# Side-chain swaps in a minibinder against a Spo0E-like protein

The starting design was a helical minibinder of 94 residues, modelled against a Spo0E-like sporulation regulatory protein from Lentibacillus. All structures and binding outcomes here were computed, and none was measured.

Target: MGRGLMDISTLAEKIASARQEMIALGLQYGLNSAPVLEASEYLDGLLNEYRSLITEKEKASDTIKHQ

Starting design: QQQQQQQEEAIKEIKEIIKNILRGASSSELIALISFLFDKKTGALPDLPAIFRALLKELDYLIEEAENAKSEEELEEIAEEIIEVVEDLKILLQ

Modelled complex:
């Protein structure tokens, strides 16, 4: 289980929090600053993970229909 | 069946509201980029700072979810998130 599986709702909350922090850093340090770049990469990773979870949910749903 | 048409009309209305909010932004490049995401037609997008690319990626995912939403409750939640991302874009463009 590692840290535990992250469901879509929890991931959506993390995405919102990561975005809010990224915006605050952008206003504080500038849009091309290293902290903002790092925050944007973190948010991008969360978005990729979110997309993966939705794709797996759709795939599992299709499998159930065919059974 | 009429529920599906009403849902499609609601999504269309939300997209139009978002486009109108964005037209109040001060940057024509942002307007063109957001129009691209809604229409998927233009390739005239410049290189963007990573912060904008991340925000527009999130917006693109939210728009897709809104198009696929199955209930009004789901659509309302997605619309609230879309509005938040749009307001963040406007803050950065001041």
């Amino acid at each position: 289980m590692g840290r535990g599986l992250m469901d879509i709702s929890t991931l959506a909350e993390k995405i919102a929090s990561a975005r809010q922090e990224m915006i605050a850093l952008g206003l504080q340090y500038g849009l091309n600053s290293a902290p903002v770049l790092e925050a944007s990469e973190y948010l991008d990773g969360l978005l990729n993970e979110y997309r993966s979870l939705i794709t797996e949910k759709e795939k599992a749903s299709d499998t159930i229909k065919h059974q | 069946q009429q529920q599906q048409q009403q849902q499609e009309e609601a999504i269309k209305e939300i997209k139009e509201i978002i486009k109108n909010i964005l037209r109040g932004a001060s940057s024509s490049e942002l307007i063109a980029l957001i129009s691209f995401l809604f229409d998927k037609k233009t390739g005239a997008l410049p290189d963007l700072p990573a912060i904008f690319r991340a925000l527009l990626k999130e917006l693109d995912y939210l728009i897709e979810e809104a198009e696929n939403a199955k209930s009004e409750e789901e659509l309302e939640e997605i619309a609230e998130e879309i509005i938040e991302v749009v307001e963040d874009l406007k803050i950065l463009l001041q």

The binder sat on the target through helices 3 and 4. Its I51, F52, A54, L55, I91 and L92 covered a hydrophobic patch around target M22, I23, L27, L31 and V36. Binder E58, E84 and D88 formed salt bridges with target R19. Along helix 3, K57 paired with target D44, Y61 lay against target L47 and R51, E64 paired with that arginine, and E65 reached target Y50 and I54.

Each round below changed the parent, meaning the best design up to that point. Swaps always name binder residues.

## Round 1: E58N/E84D

Predicted binding was essentially unchanged by E58N/E84D. N58 replaced a salt bridge to target R19 with a hydrogen bond, while the shorter D84 hardly reached that arginine. Binder D88 still supplied a counter-charge, which may explain the tolerance. The starting design remained the parent.

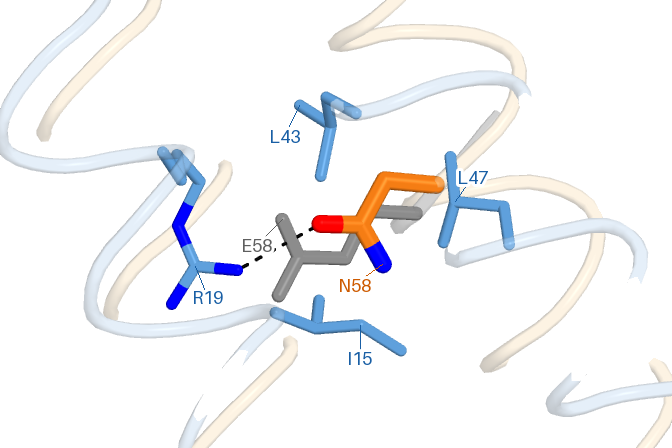
E58N near target I15, R19, L43 and L47, with the old side chain gray, the new one orange and target residues blue. Only one of the repeated predictions is pictured each time, with dashes for its possible hydrogen bonds; the text follows the consensus of the predictions, so the two can differ.

## Round 2: L62K/E65F

L62K/E65F improved predicted binding and became the parent. Both positions lie on helix 3. L62 had made no lasting contact, whereas K62 rested against target Y50. F65 gave up the glutamate's hydrogen bond to that tyrosine and settled among target I8, I54 and K57. An aromatic ring plausibly suits this largely nonpolar surface better than a carboxylate, though neither swap was tested alone.

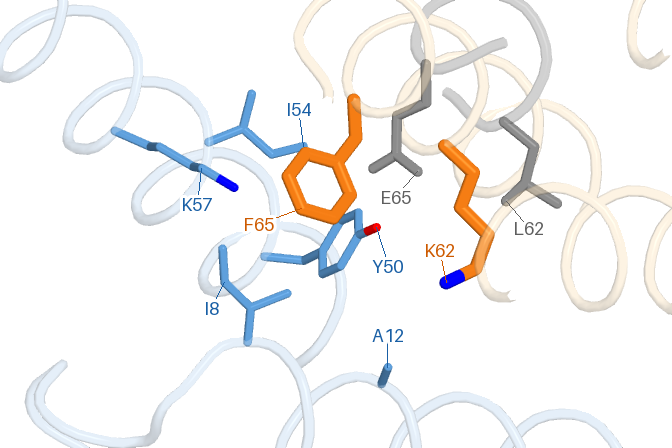
E65F and L62K with target I8, A12, Y50, I54 and K57.

## Round 3: F38M/A54V/Y61F

F38M/A54V/Y61F scored level with the parent and was not kept. Position 38, on helix 2, stayed clear of the target. V54 extended the alanine's contact with target M22 to S40, L43 and D44. However, both F61 and binder K62 lost touch with target Y50, so gains and losses may have cancelled.

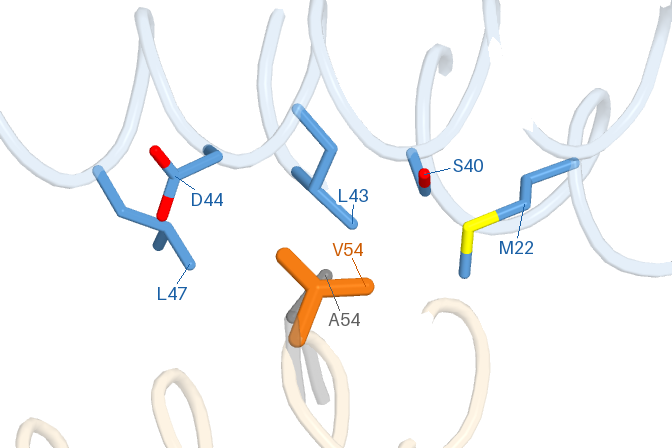
A54V with target M22, S40, L43, D44 and L47.

## Round 4: F52N/E64P/N68R

With F52N/E64P/N68R, predicted binding was reduced, and the parent stayed. N52 left target L31, and P64 lost the salt bridge to target R51. R68 still touched target E58 but lacked the asparagine's hydrogen bond. A proline within helix 3 may also have strained the backbone.

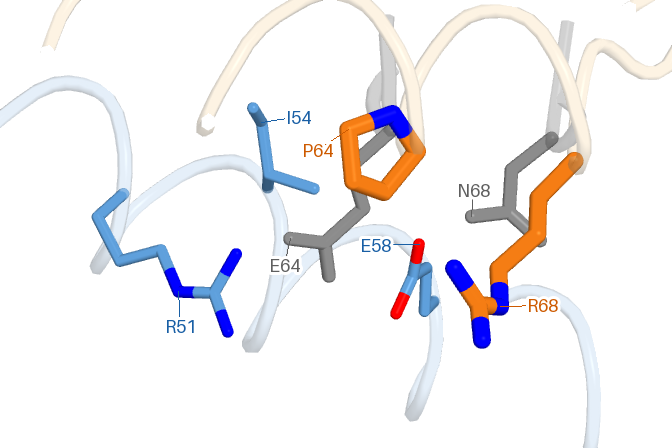
N68R and E64P with target R51, I54 and E58.

## Round 5: I51Y/K57N/D88Y

I51Y/K57N/D88Y scored far below the parent and was dropped. The model could not place this binder reliably, so its contacts were unknown. In the parent, I51 nestled among target M22, I23, L31 and V36, while K57 and D88 paired with target D44 and R19. Crowding the hydrophobic patch while removing those charges may have been too much.

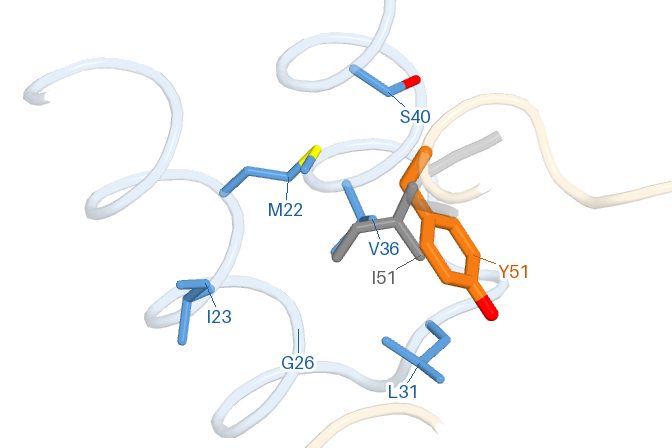
I51Y with target M22, I23, G26, L31, V36 and S40.

## Round 6: A50Y/I51E

Predicted binding was sharply reduced by A50Y/I51E, which was discarded. No dependable binding geometry emerged. A50 had only grazed target L37 and S40, where a tyrosine might not fit. A glutamate at 51 would bring charge into the hydrophobic patch, probably at a high cost in lost hydration.

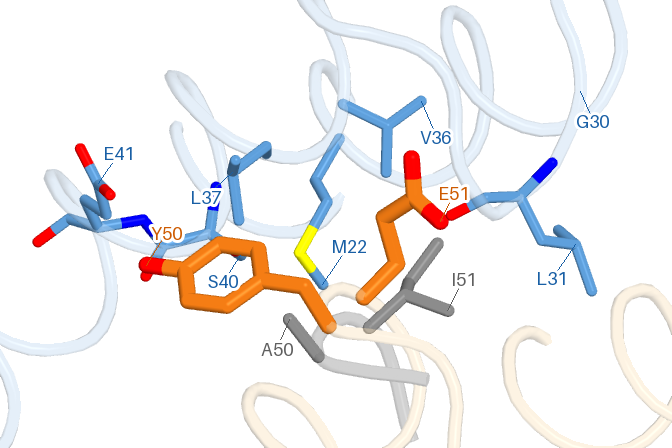
I51E and A50Y overlaid on the parent's pose, with target M22, L31, V36, L37 and S40.

## Round 7: P49A/Y61F/E64S

P49A/Y61F/E64S scored below the parent and was set aside. Loop position 49 skimmed target L31 and N32 as either residue. F61 lost contact with target L47, and S64 gave up the salt bridge to target R51 without replacing it. The binder's loop residue K70 also lost its hydrogen bond to target S61, suggesting a looser fit at this end.

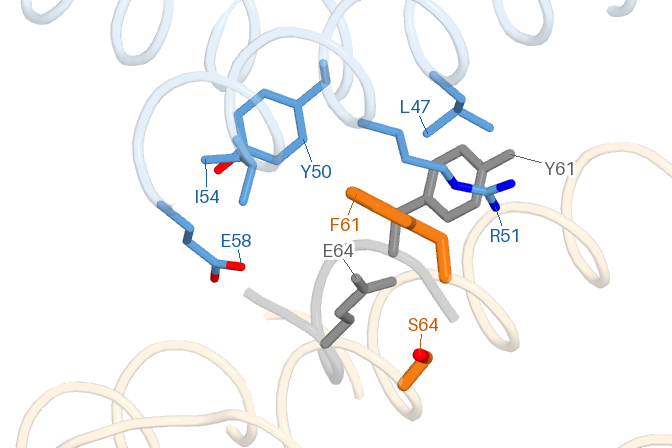
Y61F and E64S with target L47, Y50, R51, I54 and E58.

## Round 8: K57Y/E58Y/E64D

A large reduction in predicted binding followed K57Y/E58Y/E64D, so the parent stood. Y57 hydrogen-bonded to target N48 and R51, and Y58 kept the glutamate's neighbours, while D64 no longer engaged the target. The salt bridges from these positions to target D44, R19 and R51 all vanished. Aromatic contact apparently could not make up for their combined loss.

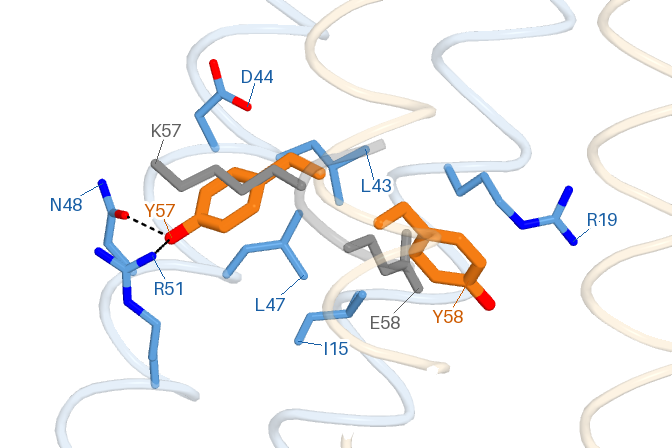
K57Y and E58Y with target I15, R19, D44, L47, N48 and R51.

## Round 9: K57N/K70R

K57N/K70R reduced predicted binding and was not carried forward. N57 hydrogen-bonded to target D44 but lost the salt bridge and the lysine's reach to target L47 and N48. R70 traded a hydrogen bond to target S61 for a position near the like-charged target K65. Either change could have contributed.

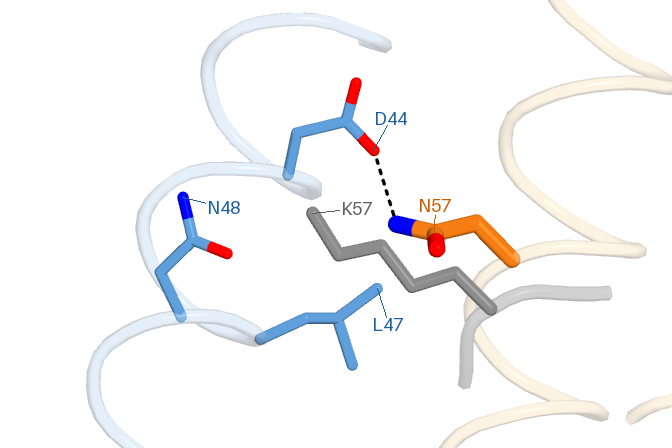
K57N with target D44, L47 and N48.

## Round 10: Q6L/Y61F/I78V

The parent scored above Q6L/Y61F/I78V and was retained. Positions 6 and 78, on helices 1 and 4, lay off the interface, and F61 kept the tyrosine's contacts with target L47, Y50 and R51. Binder E58 slipped from target I15 and binder K62 from target Y50, but the contacts offered no clear cause.

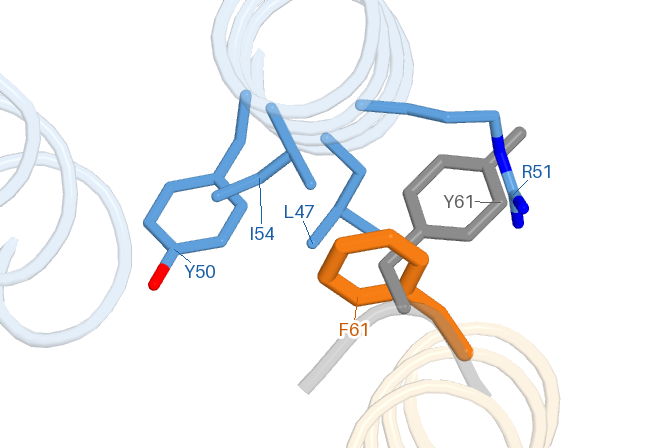
Y61F with target L47, Y50, R51 and I54.

## Round 11: K57A/K62L

Predicted binding was reduced with K57A/K62L, and neither swap was kept. A57 lost the polar links to target D44 and N48 and only brushed target L47. Restoring leucine at 62 removed that position's contact with target Y50. Both lysines may have been useful for their long aliphatic stems, and K57 for its charge too.

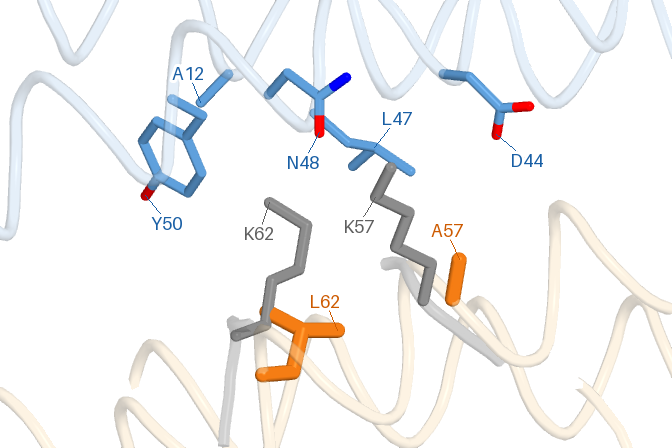
K57A and K62L with target A12, D44, L47, N48 and Y50.

## Round 12: A50Q/L92D

A50Q/L92D scored far below the parent and went no further. Q50 made firmer contact with target L37 than the alanine had. On helix 4, D92 abandoned target I23 and scarcely met target L31. Placing a carboxylate beside the hydrophobic patch seemed the likelier cause, although the swaps were not separated.

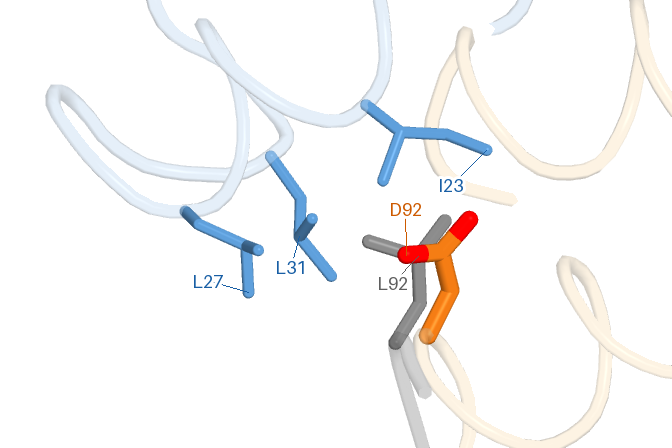
L92D with target I23, L27 and L31.

## Round 13: A54V/E64L/N68V

Predicted binding improved with A54V/E64L/N68V, which became the parent. V54 again reached beyond target M22 to S40, L43 and D44. L64 exchanged a salt bridge for nonpolar contact with target R51 and I54, and removed a negative charge near target E58. V68 lost its hydrogen bond to that glutamate but lay against both it and target K57.

Unlike proline, serine or aspartate at 64, leucine supplied a new contact in place of the salt bridge. Still, the gain belonged to the swaps as a set, and A54V had brought no net benefit with its round 3 partners.

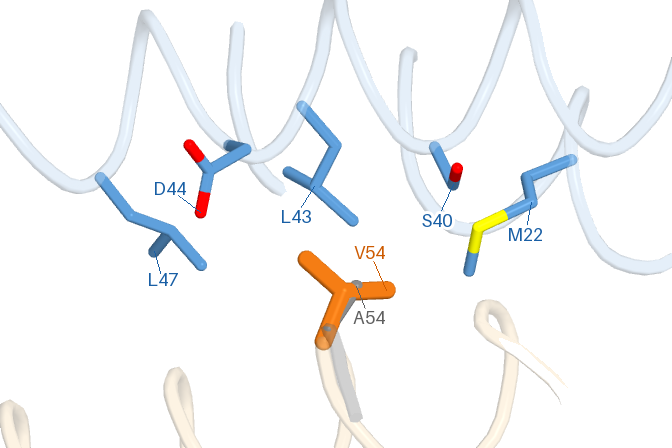
A54V with target M22, S40, L43, D44 and L47.

## Round 14: V54G/Y61L

V54G/Y61L scored below its parent and was dropped. G54 lost the valine's contacts, coming only faintly within reach of target L43 and L47. L61 kept the tyrosine's neighbours and added target I54, but binder L64 and F65 left target R51 and Y50, respectively. Glycine probably left a gap and may have loosened the helix.

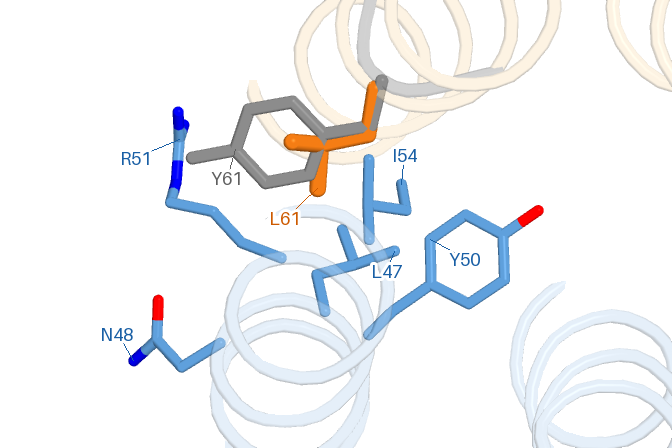
Y61L with target L47, N48, Y50, R51 and I54.

## Round 15: Q4K/Y61F/L75K

Q4K/Y61F/L75K left predicted binding about the same, and the parent stayed. Neither new lysine, on helix 1 or helix 4, engaged the target. F61 preserved the contacts with target L47, Y50 and R51, suggesting that the tyrosine hydroxyl was dispensable in this background.

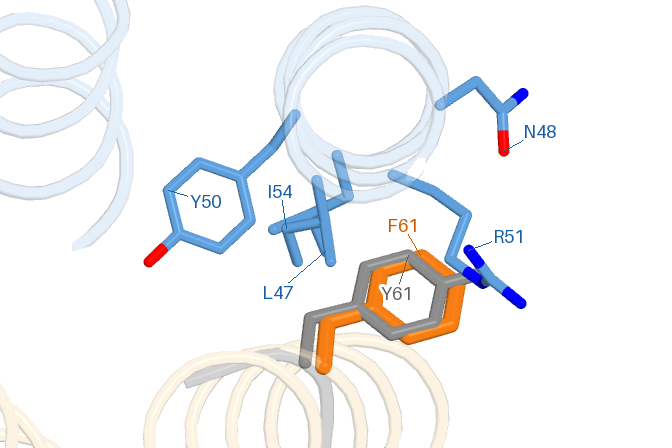
Y61F with target L47, N48, Y50, R51 and I54.

## Round 16: L55R/Y61H/K70F

For L55R/Y61H/K70F, predicted binding was greatly reduced, and the variant was discarded. Its placement was too uncertain to assign contacts. L55 had rested against target R19, M22 and I23, so an arginine there would put positive charge beside both another arginine and nonpolar surface. H61 offered a smaller, more polar ring, and F70 could not keep the lysine's hydrogen bond to target S61.

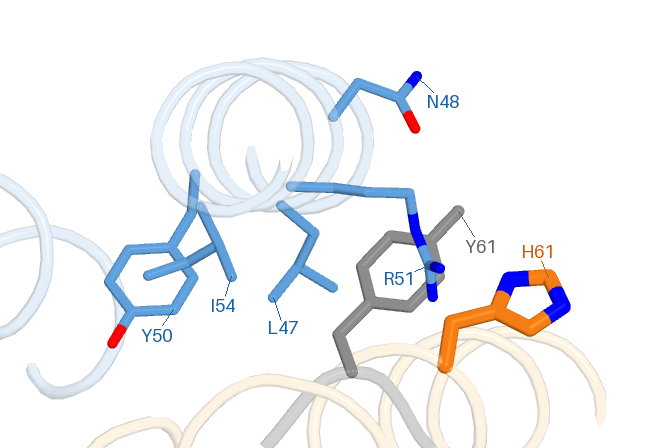
Y61H with target L47, N48, Y50, R51 and I54.

## Round 17: V54L/A69P

V54L/A69P scored far below the parent and was not kept. The model found no trustworthy arrangement of the complex. Leucine may have overfilled the space among target M22, S40, L43 and D44. Alternatively, proline may have reshaped the loop where A69 had lightly touched target K57.

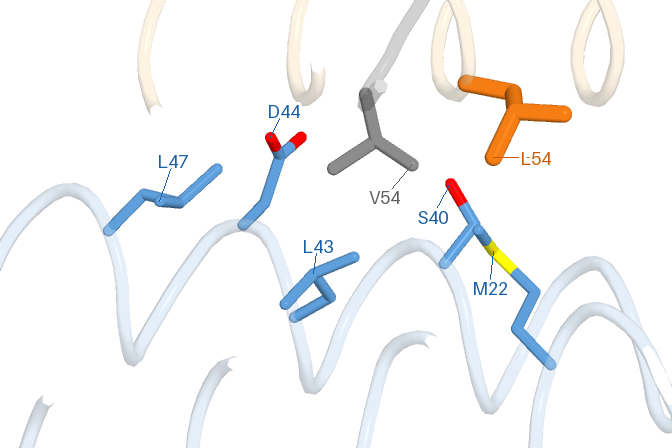
V54L with target M22, S40, L43, D44 and L47.

## The final design

The best design came from round 13 and carried A54V/L62K/E64L/E65F/N68V, all on helix 3. Its predicted binding was improved over the start, and its interface was modelled with confidence.

Final sequence: QQQQQQQEEAIKEIKEIIKNILRGASSSELIALISFLFDKKTGALPDLPAIFRVLLKELDYKILFAEVAKSEEELEEIAEEIIEVVEDLKILLQ

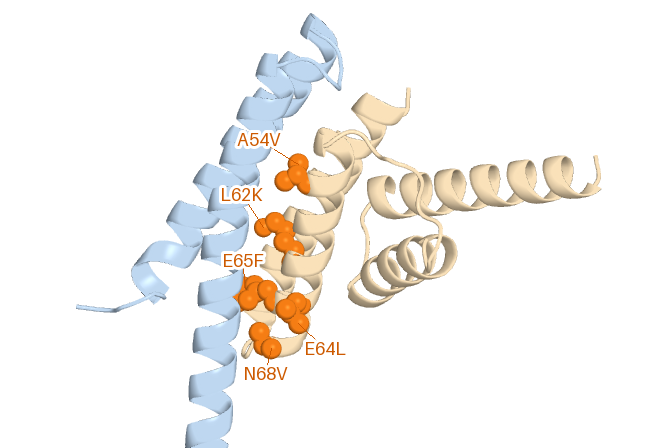
The whole final complex, with the target pale blue, the binder pale orange and side chains that differ from the start as orange spheres.

## What this target wants from a binder

The predictions favor nonpolar side chains at binder I51, F52, L55, I91 and L92, covering the patch around target M22, I23, L27 and L31. Position 54 appears to suit a compact residue, valine or alanine, since variants with glycine or leucine fared worse.

They also favor a long, positive side chain at binder 57, facing target D44; every variant that replaced this lysine scored lower. Acidic binder residues at 58, 84 and 88 surround target R19, although weakening 58 and 84 together was tolerated.

Further along helix 3, the favored combination is an aromatic ring at 61, lysine at 62, and nonpolar L64, F65 and V68. These cover target I8, L47, Y50 and I54 and the stems of nearby charged residues.

The predictions argue against charge at binder 51, 55 or 92, proline at 64 or 69, and removing several salt bridges at once. Every round combined swaps, so each single-position preference remains an inference.